Target, the Acidobacteriaceae damage-inducible protein DinB (possibly a single domain of it): MITISGNELQAWVDVVSQRWKDFIRAHPQVLTLPCDIRETQTVAQLLQHIVAVELRYAQRLAGVEETPYDSIPFDSAESIYHTHDQAMSVLSVVADRDDSFWDEWIQFATRSAGTMELPRHTVFVHLFMHSVRHYAQLATLVRQHGYPVDFAMDYIIMRPKNRPA

Starting nanobody, numbered sequentially along the chain: QVQLQESGGGLVQAGGSLRLSCAASGSLSDKERLTWYRQAPGKQREWVATMNFFGLTGYASSVEGRFTLSRDNAKNTVYLQMNSLKPEDTAVYYCNLKSYFDRYWGQGTQVTVSS

Here is the predicted structure of the unmutated complex.
């Protein structure tokens, strides 16, 4: 039976996030580029959307108070990816909960789709797939504005290059 | 190359207290979390509590309010303070350290709560 590792998904998005953080540090003007994805107007707002979904969905999974979307900063690589780091920290507290926790259905309101009820494990996977989908859009957008994205975002980059001894 | 050493287990009467320690040797990262599991005879191993590197904690409902995690970063040690112990807390307690790709287990420490 093939299963998907939650640790692999989290490691993947964390590696991709660090690479994007470094890219934005090197090219801070990218934050002001125009964007029309998901009602955003700039790349900074798209990045806000990515990390806000990460944090707010992590908080829903953990059953804690959600940070308001509009309070999440997007003015720098540092502020954007601090929110990402907060999301990863919240997830790490619940990551080792048993199957009954992850199979439990939770109810929450969304900004775009109204109230939803889903199992925690579905929400967990959505969190990471959402980020990667938007990073793929971002990579094309910034390349078309003359900023080559020359780092890998492939799933396999999350694994160490060498097999453990 | 991390090794974990549990200590602090033993025999205690119901209502008593114990403090378990999990000491880690080697280099730790800011992505690691420390989790206590327990396993009673004939039962599946169960999650008890987790502390992440930033100090956020979570507890199983069966122990919440009675068990408390704390840490001493200088000693790379996480403590599980167990108060108001019940016979159903009797188990081997294991500490576990996880990162994305590495997992380390202690040898376990026996906790026995007599009625």
């Amino acid at each position: 039976m093939i299963t998907i590792s939650g640790n692999e998904l989290q490691a993947w998005v964390d590696v991709v996030s660090q690479r994007w953080k470094d890219f934005i540090r090197a090219h801070p003007q990218v934050l002001t580029l125009p964007c029309d994805i998901r009602e955003t107007q700039t790349v900074a707002q798209l990045l806000q959307h990515i990390v806000a979904v990460e944090l707010r969905y992590a908080q829903r999974l953990a059953g804690v108070e959600e940070t308001p979307y509009d309070s999440i900063p997007f003015d720098s690589a540092e502020s954007i990816y601090h929110t990402h780091d907060q999301a990863m920290s919240v997830l790490s507290v619940v990551a080792d909960r048993d199957d009954s926790f992850w199979d439990e259905w939770i109810q929450f309101a969304t900004r775009s789709a109204g109230t939803m009820e889903l199992p925690r494990h579905t929400v967990f996977v959505h969190l990471f797939m959402h980020s990667v989908r938007h990073y793929a859009q971002l990579a094309t957008l910034v390349r078309q504005h003359g900023y080559p994205v020359d780092f890998a975002m492939d799933y396999i980059i999350m694994r160490p290059k060498n097999r453990p001894a | 190359q991390v090794q974990l050493q549990e200590s602090g287990g033993g025999l205690v009467q119901a209502g008593g207290s114990l403090r378990l320690s999990c000491a880690a040797s080697g280099s730790l990262s800011d992505k690691e979390r420390l989790t206590w599991y327990r396993q009673a005879p004939g039962k599946q191993r169960e999650w008890v509590a987790t502390m992440n590197f930033f100090g956020l904690t979570g507890y199983a409902s069966s122990v919440e309010g009675r068990f408390t995690l704390s840490r001493d970063n200088a000693k790379n040690t996480v403590y599980l303070q167990m108060n108001s112990l019940k016979p159903e807390d009797t188990a081997v307690y294991y500490c576990n350290l996880k990162s994305y790709f590495d997992r380390y287990w202690g040898q376990g420490t026996q906790v026995t709560v007599s009625s």

All structures, and all gains, losses and neutral effects reported here, were computed rather than measured.

## Trial 1

The variant with D to K at position 30 (CDR1) and R to S at 103 (CDR3) gained predicted strength over the starting design and became the reference. D30 had no lasting contact, whereas K30 formed a salt bridge with target D85. Position 103 gave up only a graze of target N7, so the new charge pair was the likelier cause.

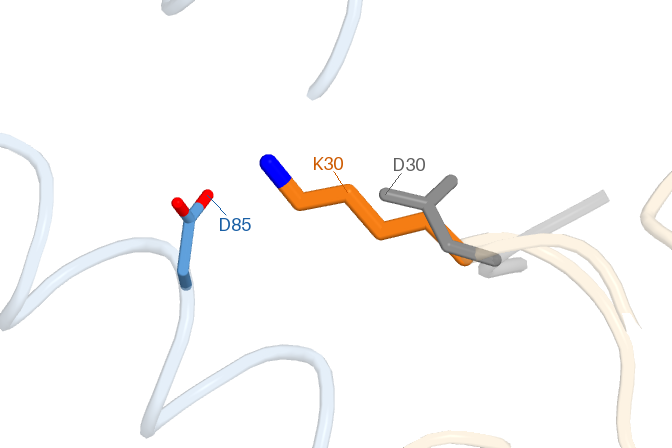
D to K at position 30 near target D85, with the old side chain gray, the new one orange and target residues blue. Dashes in these pictures mark polar contacts in a single prediction; the discussion ignores those that don't recur across predictions.

## Trial 2

Predicted affinity following L to Q at position 56 (CDR2) and F to D at 101 (CDR3) turned out lower, and the reference stayed. Q56 traded hydrophobic contact with target V90 and V93 for a hydrogen bond to S89. F101 had rested against target E8, A11 and M158 to P160, while D101 only brushed P160 and K161. Both mutations removed nonpolar packing, a plausible cost.

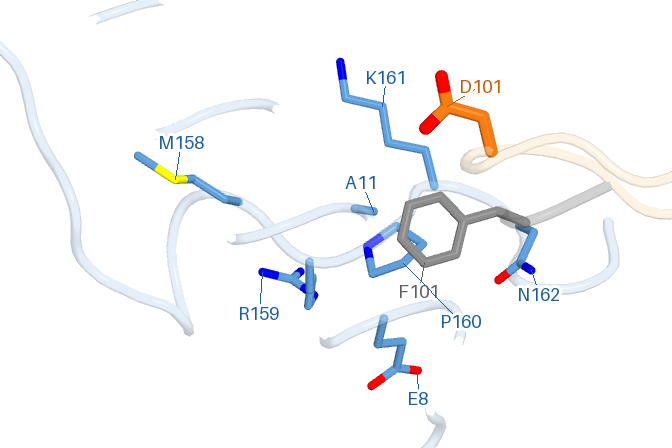
F to D at position 101, with target E8, A11 and M158 to N162.

## Trial 3

Introducing N to H at position 52, T to W at 57 (both CDR2) and K to N at 98 (CDR3) gave far looser predicted binding. None was kept. N52 had hydrogen-bonded to target S89 and S92, and K98 had paired with target D96. The variant could not be placed reliably, so disruption of those contacts remained an inference.

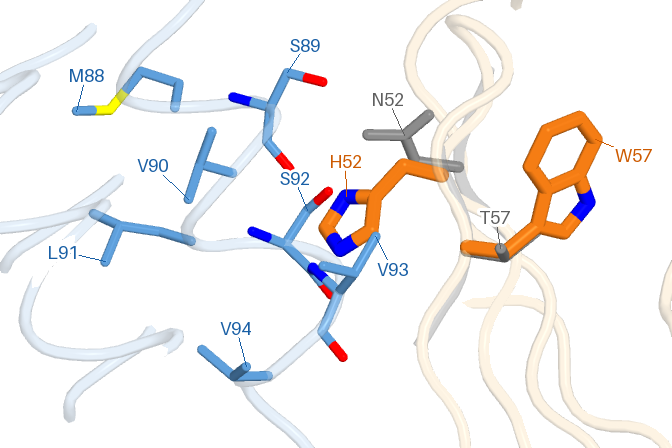
N to H at position 52 and T to W at 57, overlaid on the earlier pose beside target M88 to V94.

## Trial 4

The variant with G to I at position 58, Y to K at 59 (both CDR2) and Y to I at 100 (CDR3) lost much predicted strength and was dropped. Its pose was uncertain. Positions 58 and 59 had been peripheral, but Y100 had lain against target Q10, A11 and D14, giving D14 a hydrogen bond that isoleucine cannot supply.

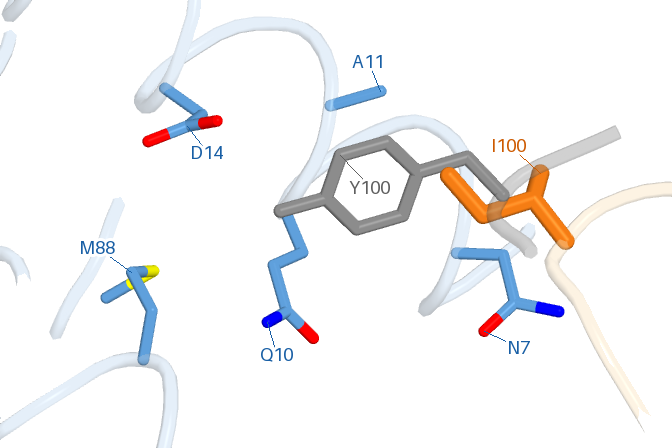
Y to I at position 100, with target N7, Q10, A11, D14 and M88.

## Trial 5

Predicted affinity following S to G at position 29 and K to R at 31 (both CDR1) turned out higher, making this the reference. Position 29 stayed out of contact. K31 had paired with target D14 alone, while R31 bridged D14 and D85 and leaned on D14 and M88. Arginine's broad guanidinium group probably suited the space between these carboxylates.

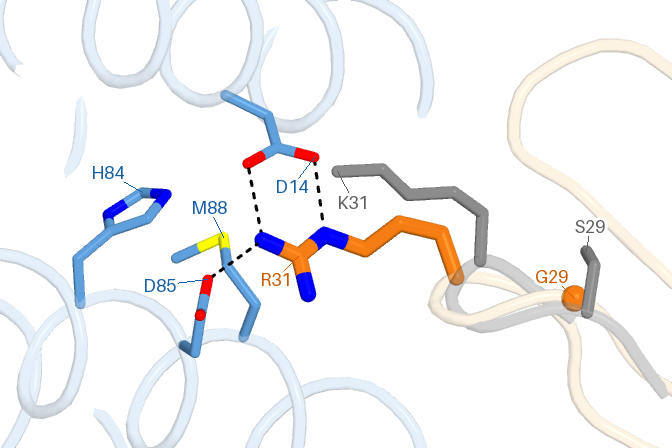
K to R at position 31 and S to G at 29, with target D14, H84, D85 and M88.

## Trial 6

Introducing T to I at position 57 and G to S at 58 (both CDR2) left predicted binding about steady, and the reference was retained. Position 57 still only skimmed target V93. S58 settled against V93, but binder R31 lost its packing with target D14, perhaps offsetting that contact.

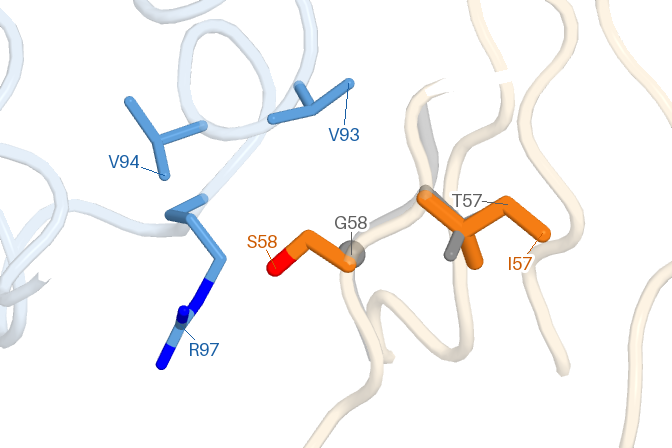
G to S at position 58 and T to I at 57, with target V93, V94 and R97.

## Trial 7

The variant with R to Y at position 31 and Y to M at 100 lost much predicted strength and was set aside. Y31 hydrogen-bonded to target D14 but, being neutral, could not replace the salt bridges to D14 and D85. M100 touched only target A11, leaving Q10 and D14. Both changes weakened the contacts around D14, which may explain the drop.

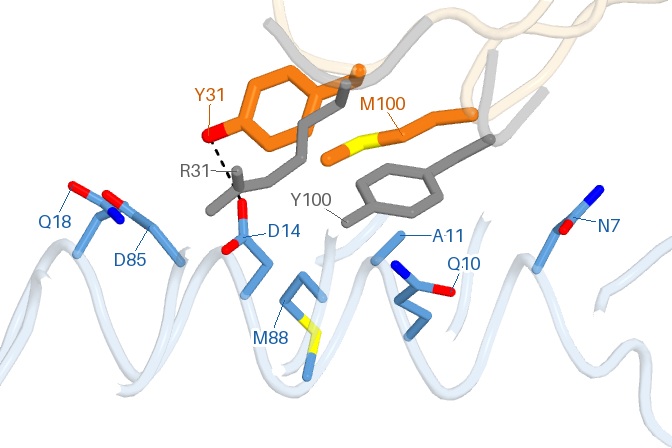
Y to M at position 100 and R to Y at 31, with target residues including Q10, A11, D14 and D85.

## Trial 8

Predicted affinity following T to L at position 57 and K to Y at 98 turned out far lower, so neither was kept. Position 57 remained marginal. Y98 hydrogen-bonded to target N7 in place of lysine's salt bridge with D96, and binder K30 lost its bridge to target D85. New packing by binder T35 and Y37 against target D96 apparently did not compensate.

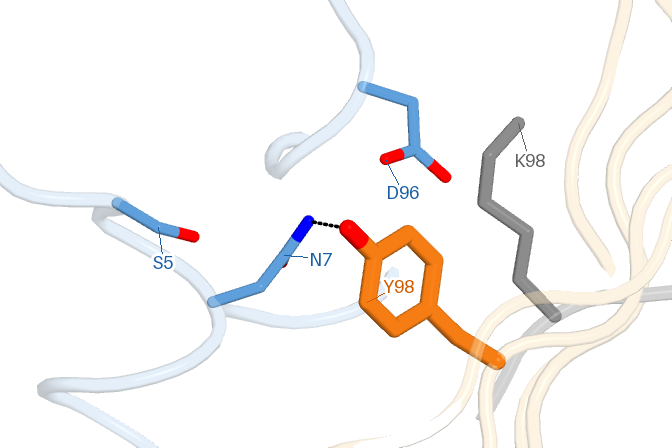
K to Y at position 98, with target S5, N7 and D96.

## Trial 9

Introducing R to H at position 31, R to Q at 33 (both CDR1) and F to I at 101 gave much looser predicted binding, and the reference stood. No dependable pose emerged. The arginines had paired with target D14, D85 and D96, so lost positive charge was a likely factor, though inseparable from the loss of the F101 ring.

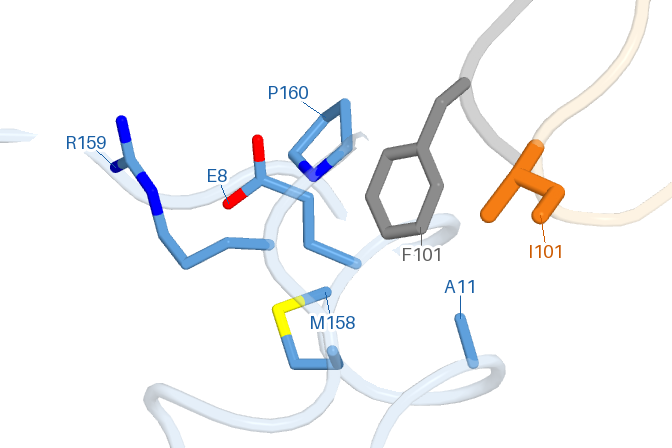
F to I at position 101, with target E8, A11 and M158 to P160.

## Trial 10

The variant with T to R at position 35 (CDR1), F to S at 53 and F to D at 54 (both CDR2) gained predicted strength and became the reference. R35 replaced threonine's hydrogen bond to target D96 with a salt bridge and packing. D54 hydrogen-bonded to target S89, where phenylalanine had rested, and position 53 stayed out of contact.

Binder T50 gained a hydrogen bond to target D96, while binder K98 lost its packing there, and T50 and L56 left target V93. Stronger charge pairing at D96 plausibly contributed, though no mutation was tested alone.

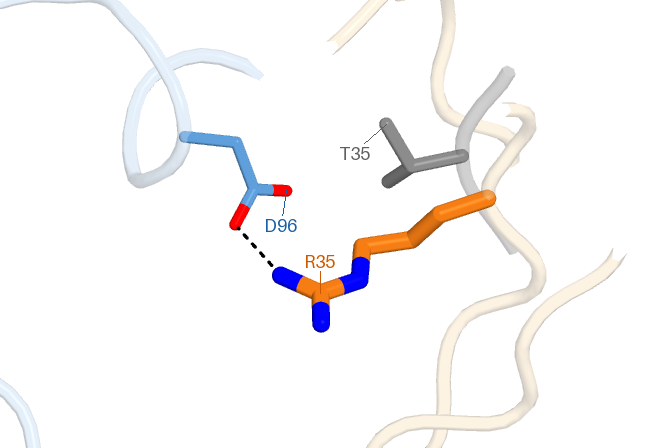
T to R at position 35, with target D96.

## Trial 11

Predicted affinity following L to Q at position 56, G to L at 58 and Y to D at 100 turned out far lower, and all were discarded. The binding mode was unresolved. L56 had covered target S89 and V90, and aspartate at 100 would put negative charge near target D14, possibly repelling it.

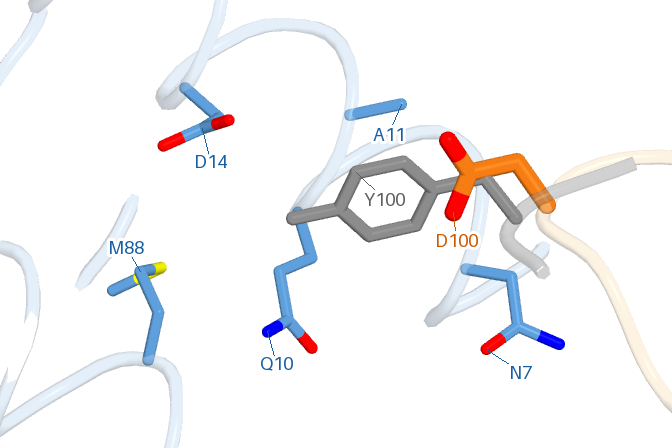
Y to D at position 100, with target N7, Q10, A11, D14 and M88.

## Trial 12

Introducing R to T at position 35, G to D at 55 (CDR2) and S to G at 99 (CDR3) gave far looser predicted binding, leaving the reference in place. The pose could not be trusted. Only R35 had held a stable contact, with target D96, but exchanging glycines might also have altered the loops.

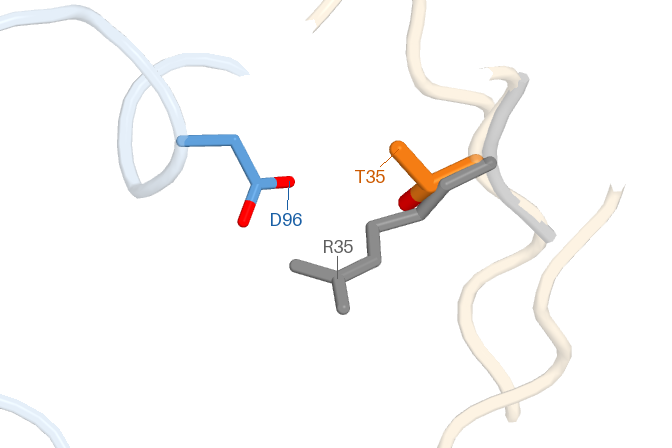
R to T at position 35, overlaid on the earlier pose beside target D96.

## Trial 13

The variant with R to Y at position 31, R to H at 35 and F to E at 101 lost much predicted strength and was not kept. It had no convincing placement. It removed arginines that had paired with target D14, D85 and D96 and added a carboxylate near target E8, all presumably unfavorable on this acidic surface.

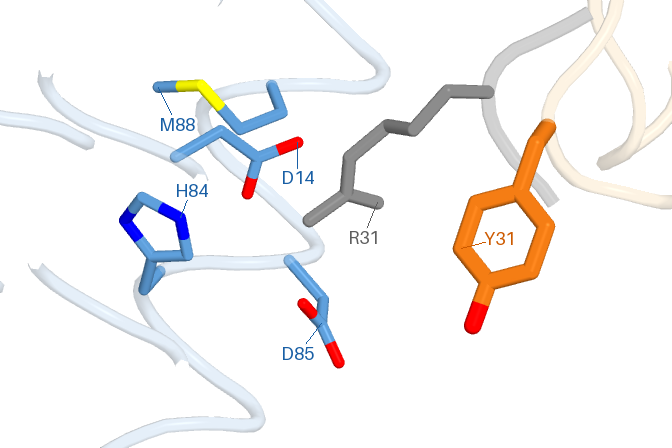
R to Y at position 31, overlaid on the earlier pose beside target D14, H84, D85 and M88.

## Trial 14

Predicted affinity following G to A at position 58, Y to F at 100 and F to T at 101 turned out far lower, and the reference held. A58 met target V93. F100 preserved tyrosine's packing but lacked the hydroxyl that bonded to target D14, and the smaller T101 lost hold of target E8, A11, M158 and R159. Either loss could have mattered.

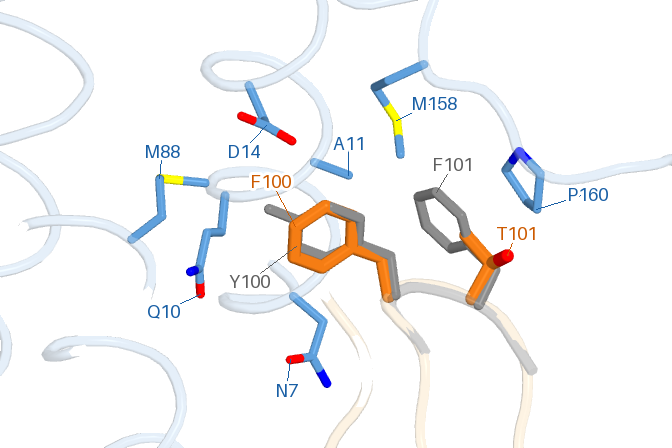
Y to F at position 100 and F to T at 101, with target residues including Q10, A11, D14 and M158.

## Trial 15

Introducing R to E at position 35 and F to N at 101 gave much looser predicted binding, and both were dropped. The nanobody took a different pose, with E35 near the like-charged target D14 and N101 disengaged. Reversing the charge that had faced target D96, while removing an aromatic ring, probably undermined the earlier arrangement.

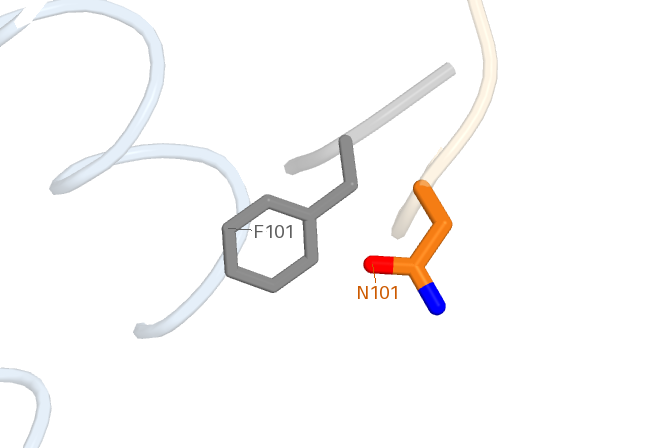
F to N at position 101, with the old binder overlaid on the new pose and no target residue close enough to draw.

## Trial 16

The variant with R to T at position 35, G to I at 58 and D to N at 102 (CDR3) lost much predicted strength and was not adopted. The pose shifted: T35 left target D96 and just reached S92, I58 met target S89, and N102 grazed target N7. Binder K30 lost its bridge to target D85, and framework W47 its contact with target D96, suggesting a wider disturbance.

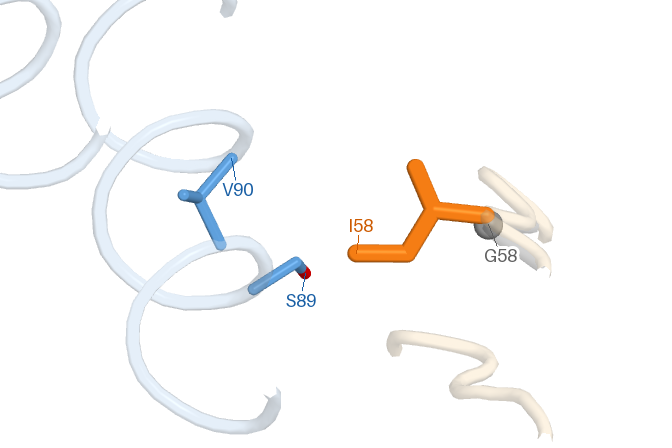
G to I at position 58, with the old binder overlaid on the new pose beside target S89 and V90.

## Trial 17

Predicted affinity following L to I at position 28 (CDR1) and R to T at 35 turned out lower, and the reference remained. T35 offered target D96 a hydrogen bond instead of a salt bridge. Binder K98 regained a bridge to D96, but T50 lost its hydrogen bond there. Since position 28 made no contact before or after, the result pointed toward arginine being preferable at 35.

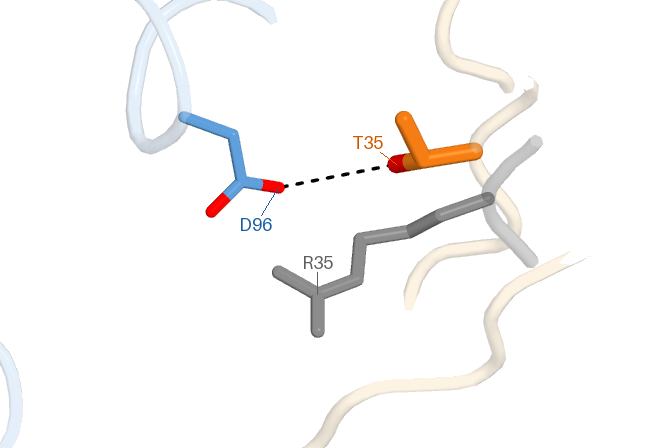
R to T at position 35, with target D96.

## What the predictions favored

The best design came from trial 10 and also carried the mutations of trials 1 and 5. It had a confidently modelled interface and far stronger predicted binding than the start.

Final sequence: QVQLQESGGGLVQAGGSLRLSCAASGSLGKRERLRWYRQAPGKQREWVATMNSDGLTGYASSVEGRFTLSRDNAKNTVYLQMNSLKPEDTAVYYCNLKSYFDSYWGQGTQVTVSS

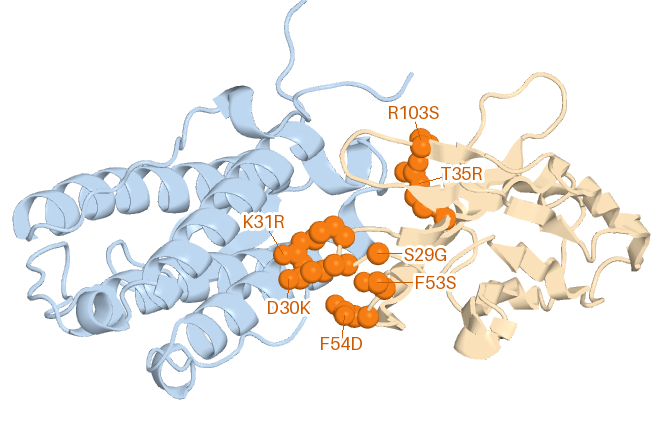
The final complex, with the target pale blue, the binder pale orange and side chains that differ from the start as orange spheres.

The predictions favored positive charge in CDR1 facing the target's aspartates: K30 for D85, R31 for D14 and D85, and R33 and R35 for D96. In CDR3 they favored aromatic rings, with Y100 covering target Q10 and A11 and hydrogen-bonding to D14, and F101 against target E8, A11, M158 and R159. Small polar side chains at binder positions 50, 52 and 54 hydrogen-bonded to target D96, S89 and S92, while the hydrophobic L56 covered target S89 and V90, and W47 covered target D96 and R97.

The changes to avoid, by these predictions, were neutralizing or reversing the CDR1 positive charges, putting acidic residues at binder positions 100 or 101, and replacing either ring with a nonaromatic side chain. Because every trial combined mutations, these single-position preferences remained inferences.